The target is a phosphoesterase from Spirochaetales.

Target sequence: MKFLVISDIHGSEGCLKTALASFPDFDMLVLCGDYLNHGPRNPLPEGWNPKGVAEILNPLSGKIACVRGNCDAEVDEMVLSFPCLSPYANIFAGGGRIFVHHGHLYERERLLSWLPEKTVIVSGHTHVALLEEDGGRIFFNPGSISLPKCPEGKTCGTIESDCSGIRRVALHSIEGKLLREIRL

Starting minibinder: GKDKDEEEIIEFMLKNKKTGEEYFVKAIRHEDEMVIVITPNPHKTHTFTHGGHHFVFDFDDDDFFDFFTNPRKFFRLAKEAEKYARRAFKHR

Predicted starting complex, target first:
């Protein structure tokens, strides 16, 4: 199974199109929050068009696993054709587990107490790409596709699973350049 | 080619009759692999109707815990969700 992992879109149709064009072959789209709104502290992202973001995502609703970010509200769920206000998502693939949250509700210490070893813990919120191991879990932030706050620039992620569980977690630029990976 | 129609997707809801907790379930089957996605619906604002059904689970008292207090019971929920998804894929 192939997962494309995207976070902190903030209404950038342009950046979403770039990321999807670079990673056309995925079985599931994992969305880590902040879909349509730029937030009160952010500039408008490149290619700002929240209506265009919804028009891209809505046909993909069957393949979407997503969570509520701090910028997401009930009005966004009226525009999107899939539930987007859940505080977390549990994804079970090949005996492996991906836990998704935006990053504004749950602290790492609490996640380490709740989640078993070998869990891939995905978050967004900070706009800072991160891929590291801690306590036998993988902590993964794909960064922001549109409003990065890190030297890596505009980024997204991929996760690969097979019958044995999660096999690979990778960070990429939205243009498709591999930046970091962990193989399991 | 770009054949996106090989995947099978089923959506349904699980409701804990005792707590009123609701969970959205999405099952994706690709070849012989299956992915199960479980998301809570604490606000009860939406109901999925994509070709799926609402299923009500009546958890016993020993199953009356959320994910964060009893992850083993949440894994049992995930296994039951998988069983329902496999039946639904078979009868389509």
């Amino acid at each position: 199974m192939k997962f494309l992992v995207i976070s902190d879109i903030h209404g950038s149709e342009g950046c979403l199109k770039t990321a999807l064009a670079s990673f056309p072959d995925f079985d599931m789209l994992v969305l880590c929050g902040d879909y349509l709104n730029h937030g009160p502290r952010n500039p408008l992202p490149e290619g700002w068009n929240p209506k265009g973001v919804a028009e891209i995502l809505n046909p993909l609703s069957g393949k979407i696993a997503c969570v509520r970010g701090n910028c997401d509200a009930e009005v966004d769920e009226m525009v999107l054709s899939f539930p987007c206000l859940s505080p977390y998502a549990n994804i079970f693939a090949g005996g492996g587990r991906i836990f998704v949250h935006h990053g504004h509700l749950y602290e790492r210490e609490r996640l380490l107490s709740w989640l078993p070893e070998k869990t891939v813990i995905v978050s967004g919120h900070t706009h800072v790409a991160l891929l590291e191991e801690d306590g036998g879990r993988i902590f993964f932030n794909p960064g922001s596709i549109s409003l990065p706050k890190c030297p890596e620039g505009k980024t997204c992620g991929t996760i690969e699973s097979d019958c044995s569980g999660i096999r690979r977690v990778a960070l990429h630029s939205i243009e498709g350049k591999l930046l970091r990976e962990i193989r399991l | 080619g770009k054949d996106k129609d090989e995947e099978e997707i089923i959506e349904f809801m699980l409701k804990n009759k005792k707590t009123g907790e609701e969970y959205f379930v999405k099952a994706i089957r690709h070849e012989d692999e299956m992915v199960i996605v479980i998301t809570p619906n604490p606000h009860k604002t939406h109901t999925f109707t994509h070709g799926g059904h609402h299923f009500v689970f009546d958890f016993d008292d020993d199953d009356f815990f959320d994910f964060f207090t009893n992850p083993r019971k949440f894994f049992r929920l995930a296994k039951e969700a998988e069983k329902y998804a496999r039946r639904a894929f078979k009868h389509r």

Every structure and binding effect described here is computed, and none has been measured.

## Round 1: positions 35 and 57

Swapping the binder's valine 35 to alanine and phenylalanine 57 to leucine gives a design that is superior by the score, and it becomes the running best. Val35, on the third strand, rests against the target's Met1, Phe3 and Ala93; alanine keeps the first two. Position 57 has no lasting target contact either way. Nearby, the binder's His30 trades the target's Met1 for a hydrogen bond to Asp27. A smaller side chain may let the strand settle more comfortably, though either swap could be responsible.

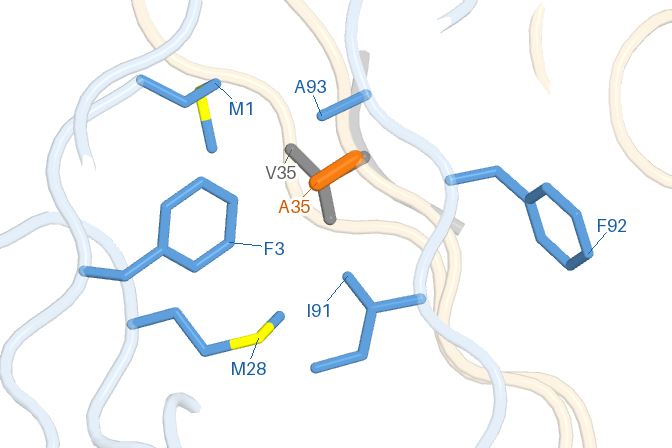
Valine 35 to alanine near the target's Met1, Phe3 and Ala93, with the old side chain gray, the new one orange and target residues blue. Each close-up shows one of several predicted models, with close polar atoms joined by dashes; the text counts only contacts that most of the models share.

## Round 2: positions 30 and 39

Histidine 30 to lysine with threonine 39 to arginine is inferior by the score. Lys30 replaces the hydrogen bond to the target's Asp27 with a salt bridge. Arg39 retains threonine's contacts with the target's Ser86 and Ala89, and adds hydrogen bonds to Ser86 and the backbone of Cys66 and Pro83. Several packing contacts disappear elsewhere, and the new bonds may not repay the cost of immobilizing long, charged side chains.

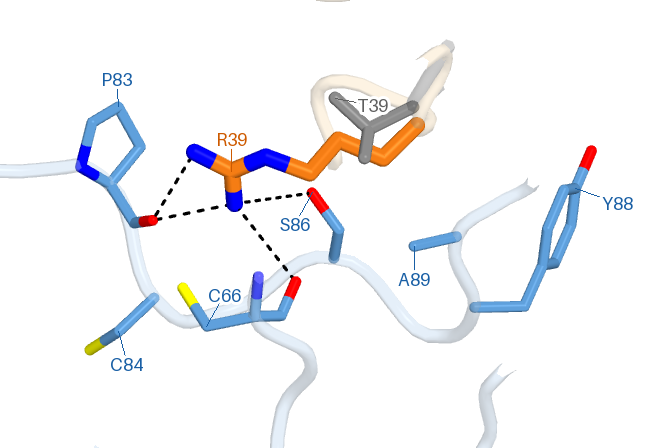
Threonine 39 to arginine beside the target's Cys66, Pro83, Ser86 and Ala89.

## Round 3: positions 35 and 60

With alanine 35 to valine and aspartate 60 to serine, the design is far inferior by the score. Valine adds the target's Met28 to alanine's partners, Met1 and Phe3, while the binder's Ile28 and Thr49 each lose a contact. Loop position 60 makes no steady contact in either form. Crowding at 35 would fit round 1, but serine could also unsettle the binder's own loop.

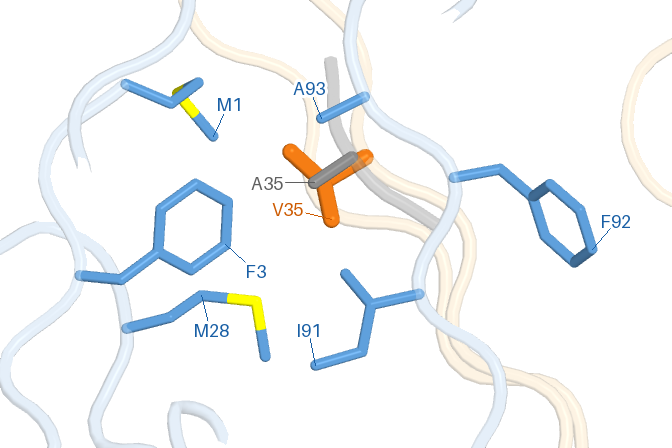
Alanine 35 to valine among the target's Met1, Phe3 and Met28.

## Round 4: positions 33 and 68

Glutamate 33 to lysine and phenylalanine 68 to leucine together prove inferior by the score. Lysine still touches the target's Met1 but loses glutamate's hydrogen bond to its backbone. Phe68, in a loop, lies against the target's Tyr88, Phe99, Tyr106 and Trp114. Leucine reaches only the last two, although its backbone gains a hydrogen bond to Trp114. Poorer coverage of this aromatic patch and the lost bond at 33 are both plausible costs.

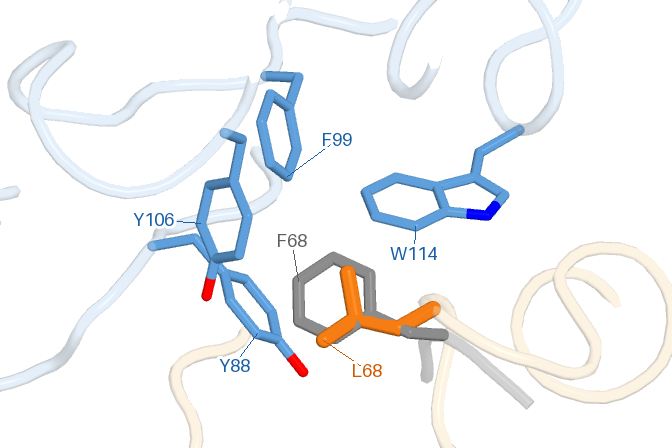
Phenylalanine 68 to leucine at the target's Tyr88, Phe99, Tyr106 and Trp114.

## Round 5: positions 35 and 67

This round changes alanine 35 to arginine and phenylalanine 67 to leucine, and is far inferior by the score. Arg35 leaves the target's Phe3 and stretches across Met1, Asp27, Met28 and Ala93, bringing charge to a mostly nonpolar site. Leu67 gives up all of phenylalanine's packing on the target's Tyr88, Phe99 and Leu115. Either change could weaken predicted binding.

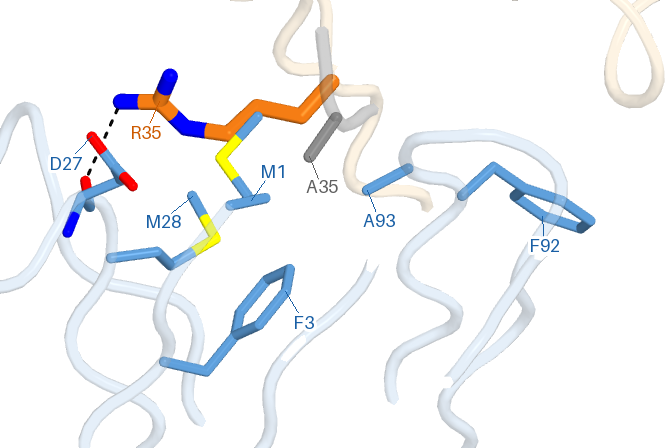
Alanine 35 to arginine near the target's Met1, Phe3, Asp27 and Met28.

## Round 6: positions 23, 49 and 68

Tyrosine 23 to isoleucine, threonine 49 to tyrosine and phenylalanine 68 to isoleucine come out about level by the score, so the running best stands. Position 23 loses only a glancing contact. Tyr49 extends threonine's contact with the target's Phe82 to Ser81 and Pro83. Ile68 holds the target's Tyr88, Phe99 and Trp114 but misses Tyr106, and the binder's Phe67 loses some packing. Gains and losses may simply cancel.

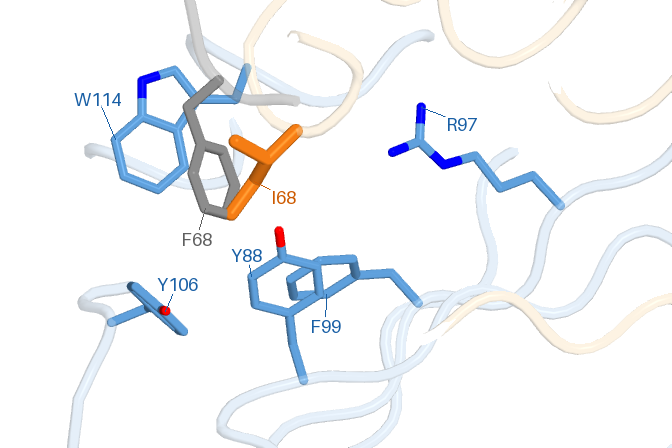
Phenylalanine 68 to isoleucine near the target's Tyr88, Phe99, Tyr106 and Trp114, with the old binder laid onto the new pose.

## Round 7: positions 26, 34 and 52

Lysine 26 to arginine, methionine 34 to leucine and glycine 52 to isoleucine yield a design superior by the score, which takes over as the running best. On the second strand, Arg26 does what lysine did, hydrogen bonding to the backbone of the target's Ser61 and Ile64 and lying against Gly62. Position 34 still only grazes the target, and 52 has no stable contact. The binder's His46 gains a hydrogen bond to the target's Ser86 as Pro40 loses one. These contacts do not explain the improvement; a better supported binder fold is one possibility.

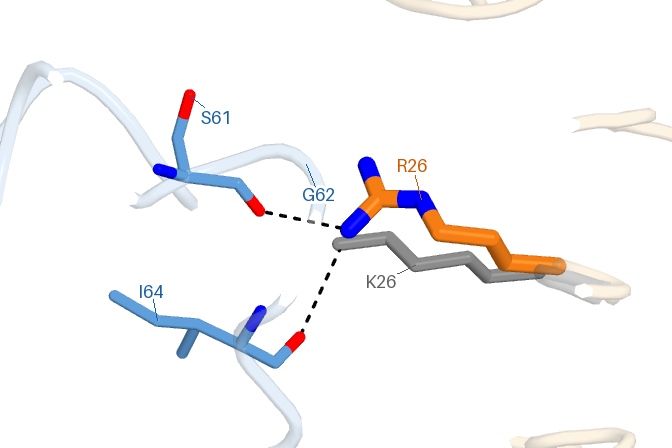
Lysine 26 to arginine beside the target's Ser61, Gly62 and Ile64.

## Round 8: positions 28, 39 and 60

Combining isoleucine 28 to leucine, threonine 39 to arginine and aspartate 60 to serine is far inferior by the score. Leu28 keeps the target's Met28 and adds Lys63. Where Thr39 now only brushes the target, arginine presses against Pro83, Ser86 and Ala89. Position 60 remains out of contact. However, the binder's Ala35 loses both partners and His46 its hydrogen bond, suggesting that the added contacts disturb the wider fit.

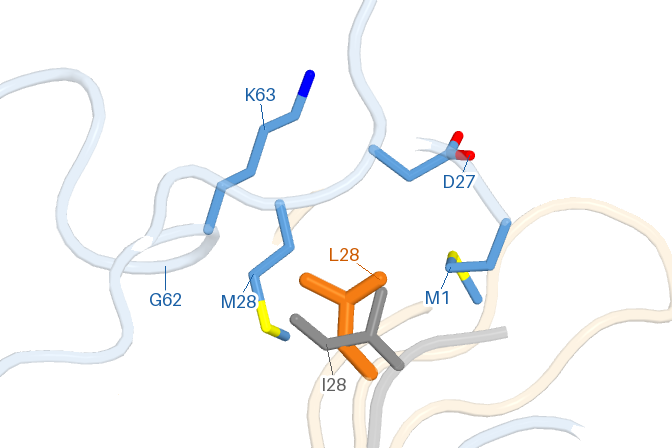
Isoleucine 28 to leucine near the target's Met28 and Lys63.

## Round 9: positions 28, 30 and 50

Next come isoleucine 28 to alanine, histidine 30 to tyrosine and histidine 50 to leucine, a set far inferior by the score. Ala28 no longer reaches the target's Met28, and Tyr30 touches Asp27 without hydrogen bonding. The binder's His50, in a loop, hydrogen bonds to the target's Ser61 and the Gly62 backbone, which leucine's hydrocarbon side chain cannot do. Each swap removes something, so the cost cannot be pinned on one.

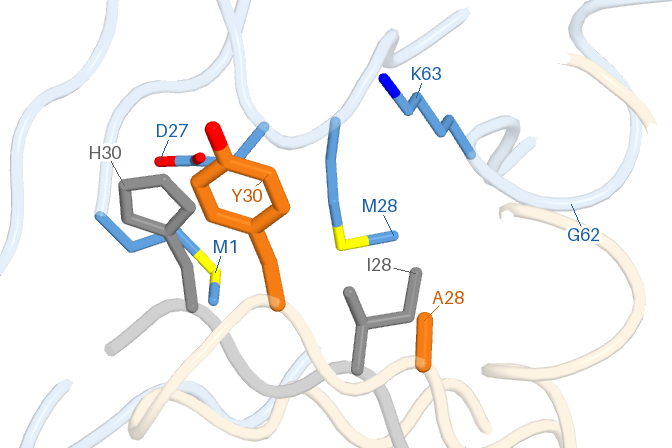
Histidine 30 to tyrosine and isoleucine 28 to alanine beside the target's Asp27 and Met28.

## Round 10: positions 28, 35 and 38

Isoleucine 28 to tyrosine, alanine 35 to valine and isoleucine 38 to leucine leave the design far inferior by the score. Tyr28 and Val35 both touch more of the target, sharing Met1 and Met28, and may crowd that corner. Leu38 preserves the backbone hydrogen bond with the target's Asn90 but loses isoleucine's packing on Phe92. Leucine is also generally less suited to strands than isoleucine.

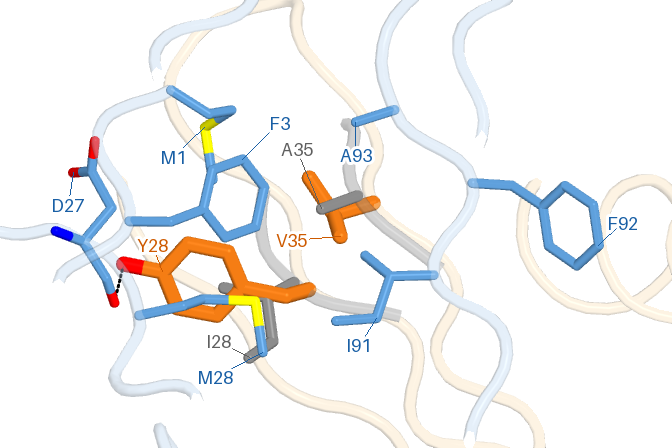
Alanine 35 to valine and isoleucine 28 to tyrosine around the target's Met1, Phe3, Asp27 and Met28.

## Round 11: positions 50, 66 and 67

After histidine 50 to proline, aspartate 66 to lysine and phenylalanine 67 to valine, the result is far inferior by the score. Pro50 loses histidine's hold on the target's Ser61 and Gly62, and position 66 has no steady partner before or after. Val67, like leucine earlier, fails to engage the target's Tyr88, Phe99 and Leu115, suggesting that this site needs the ring's reach.

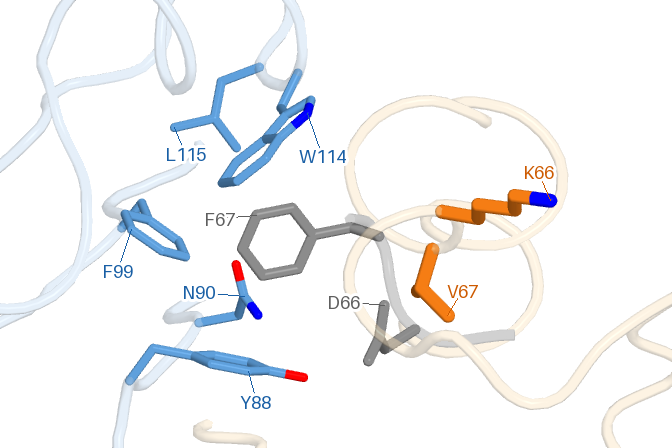
Phenylalanine 67 to valine and aspartate 66 to lysine near the target's Tyr88, Phe99 and Leu115.

## Round 12: positions 38 and 68

The pairing of isoleucine 38 to leucine with phenylalanine 68 to leucine is far inferior by the score. Leu38 again loses the target's Phe92, and the binder's Phe75 loses it too. Leu68 exchanges the target's Tyr106 for Phe99 and drops the backbone hydrogen bond that Phe68 now makes to Trp114. Thinner packing around the target's Phe92 is a plausible cause, though neither swap is tested alone.

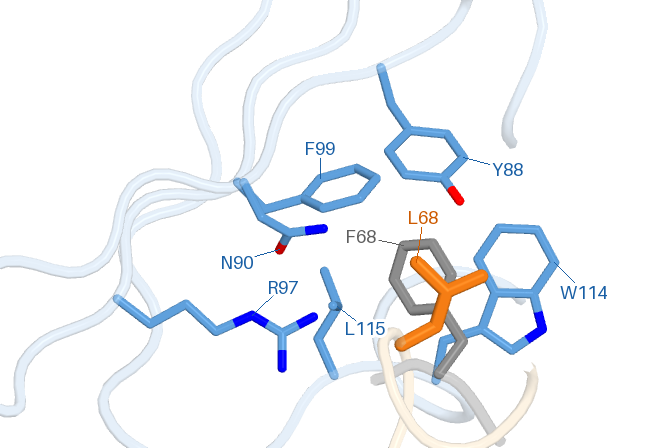
Phenylalanine 68 to leucine near the target's Tyr88, Phe99 and Trp114, with the old binder laid onto the new pose.

## Round 13: positions 26, 36 and 66

Arginine 26 to tryptophan, isoleucine 36 to phenylalanine and aspartate 66 to glutamate make a design far inferior by the score, and the pose shifts. Trp26 touches the target's Ile64 but forfeits arginine's hydrogen bonds. Phe36 keeps the backbone bond with the target's Phe92, and Glu66 stays out of contact. The exposed target backbone around Ser61 probably suits a flexible hydrogen bond donor better than a bulky ring.

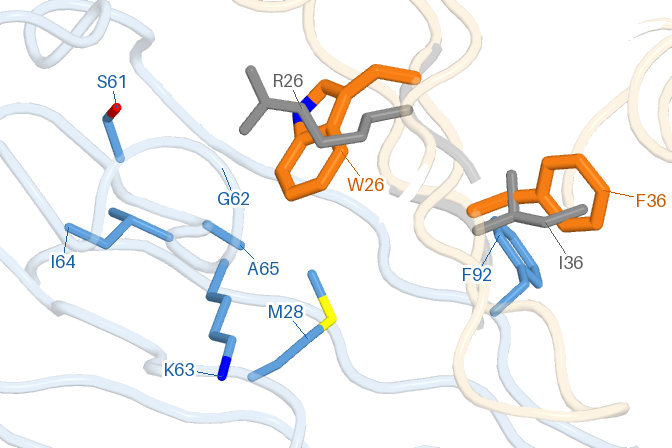
Arginine 26 to tryptophan and isoleucine 36 to phenylalanine near the target's Ser61, Ile64 and Phe92.

## Round 14: positions 35 and 60

Alanine 35 to valine and aspartate 60 to serine, applied to the present running best, are again far inferior by the score. Val35 gains the target's Met28 and Ala93, while the binder's Val37 loses Met28, as though the two valines compete for space. Ser60 has no steady contact, but an effect on the binder's fold remains possible.

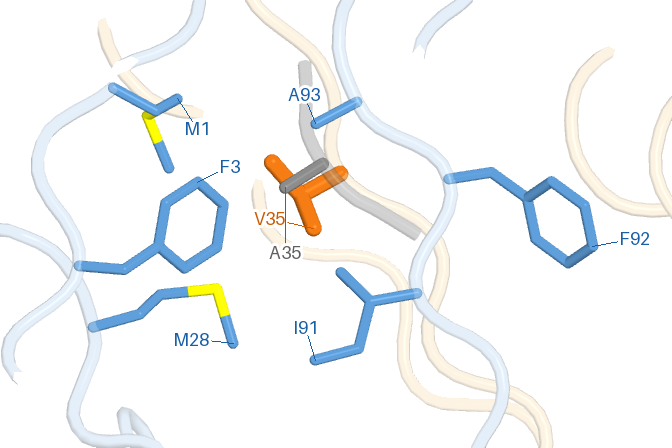
Alanine 35 to valine beside the target's Met1, Phe3, Met28 and Ala93.

## Round 15: positions 39 and 55

Threonine 39 to arginine, accompanied by phenylalanine 55 to isoleucine, is far inferior by the score. Arg39 again lies against the target's Pro83, Ser86 and Ala89, while the binder's His46 loses its hydrogen bond and Ala35 loses a contact. Position 55, on the fourth strand, has no lasting target contact. Arginine may displace its neighbors, or losing the ring at 55 may loosen the fold.

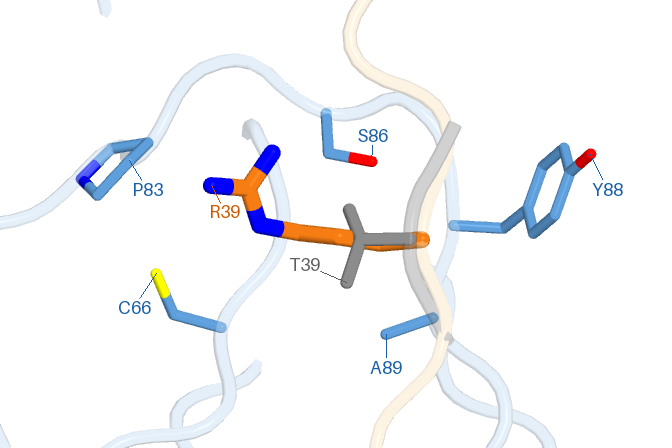
Threonine 39 to arginine near the target's Pro83, Ser86 and Ala89.

## The resulting design

The overall best comes from round 7 and carries Arg26, Leu34, Ala35, Ile52 and Leu57. It is far superior to the start by the score, with a confidently predicted interface.

Final sequence: GKDKDEEEIIEFMLKNKKTGEEYFVRAIRHEDELAIVITPNPHKTHTFTHGIHHFVLDFDDDDFFDFFTNPRKFFRLAKEAEKYARRAFKHR

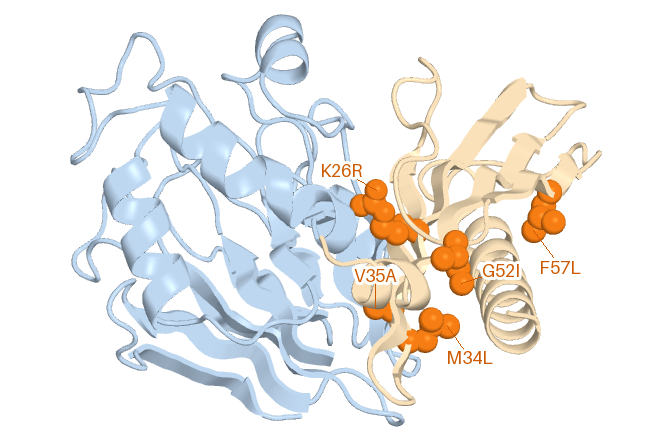
The whole final complex, with the target pale blue, the binder pale orange and side chains that differ from the start as orange spheres.

The predictions favor a binder strand whose positions 36 and 38 pair through the backbone with the target's Phe92 and Asn90. Along it, they favor a small Ala35 against the target's Met1 and Phe3, Val37 against Met28, Ala65 and Ile91, and Ile38 against Phe92. The binder's Ile28 also covers the target's Met28, while Phe74, Phe75 and Ala78 cover Phe92 from a helix.

For the target's patch around Tyr88 and Trp114, the predictions favor phenylalanine at binder positions 67 and 68, though isoleucine at 68 is tolerated in one combination. The polar rim suits hydrogen bonding side chains: the binder's Arg26 (or lysine) and His50 by the target's Ser61, His30 by Asp27, Glu33 by the Met1 backbone and His46 by Ser86.

The predictions disfavor designs with extra bulk at binder position 35, arginine at 39, leucine at 38 or 68, a smaller side chain at 67, serine at 60, or lost hydrogen bonds at the rim. Because the swaps always come in groups, these are tendencies, and extra contacts alone do not mean stronger predicted binding.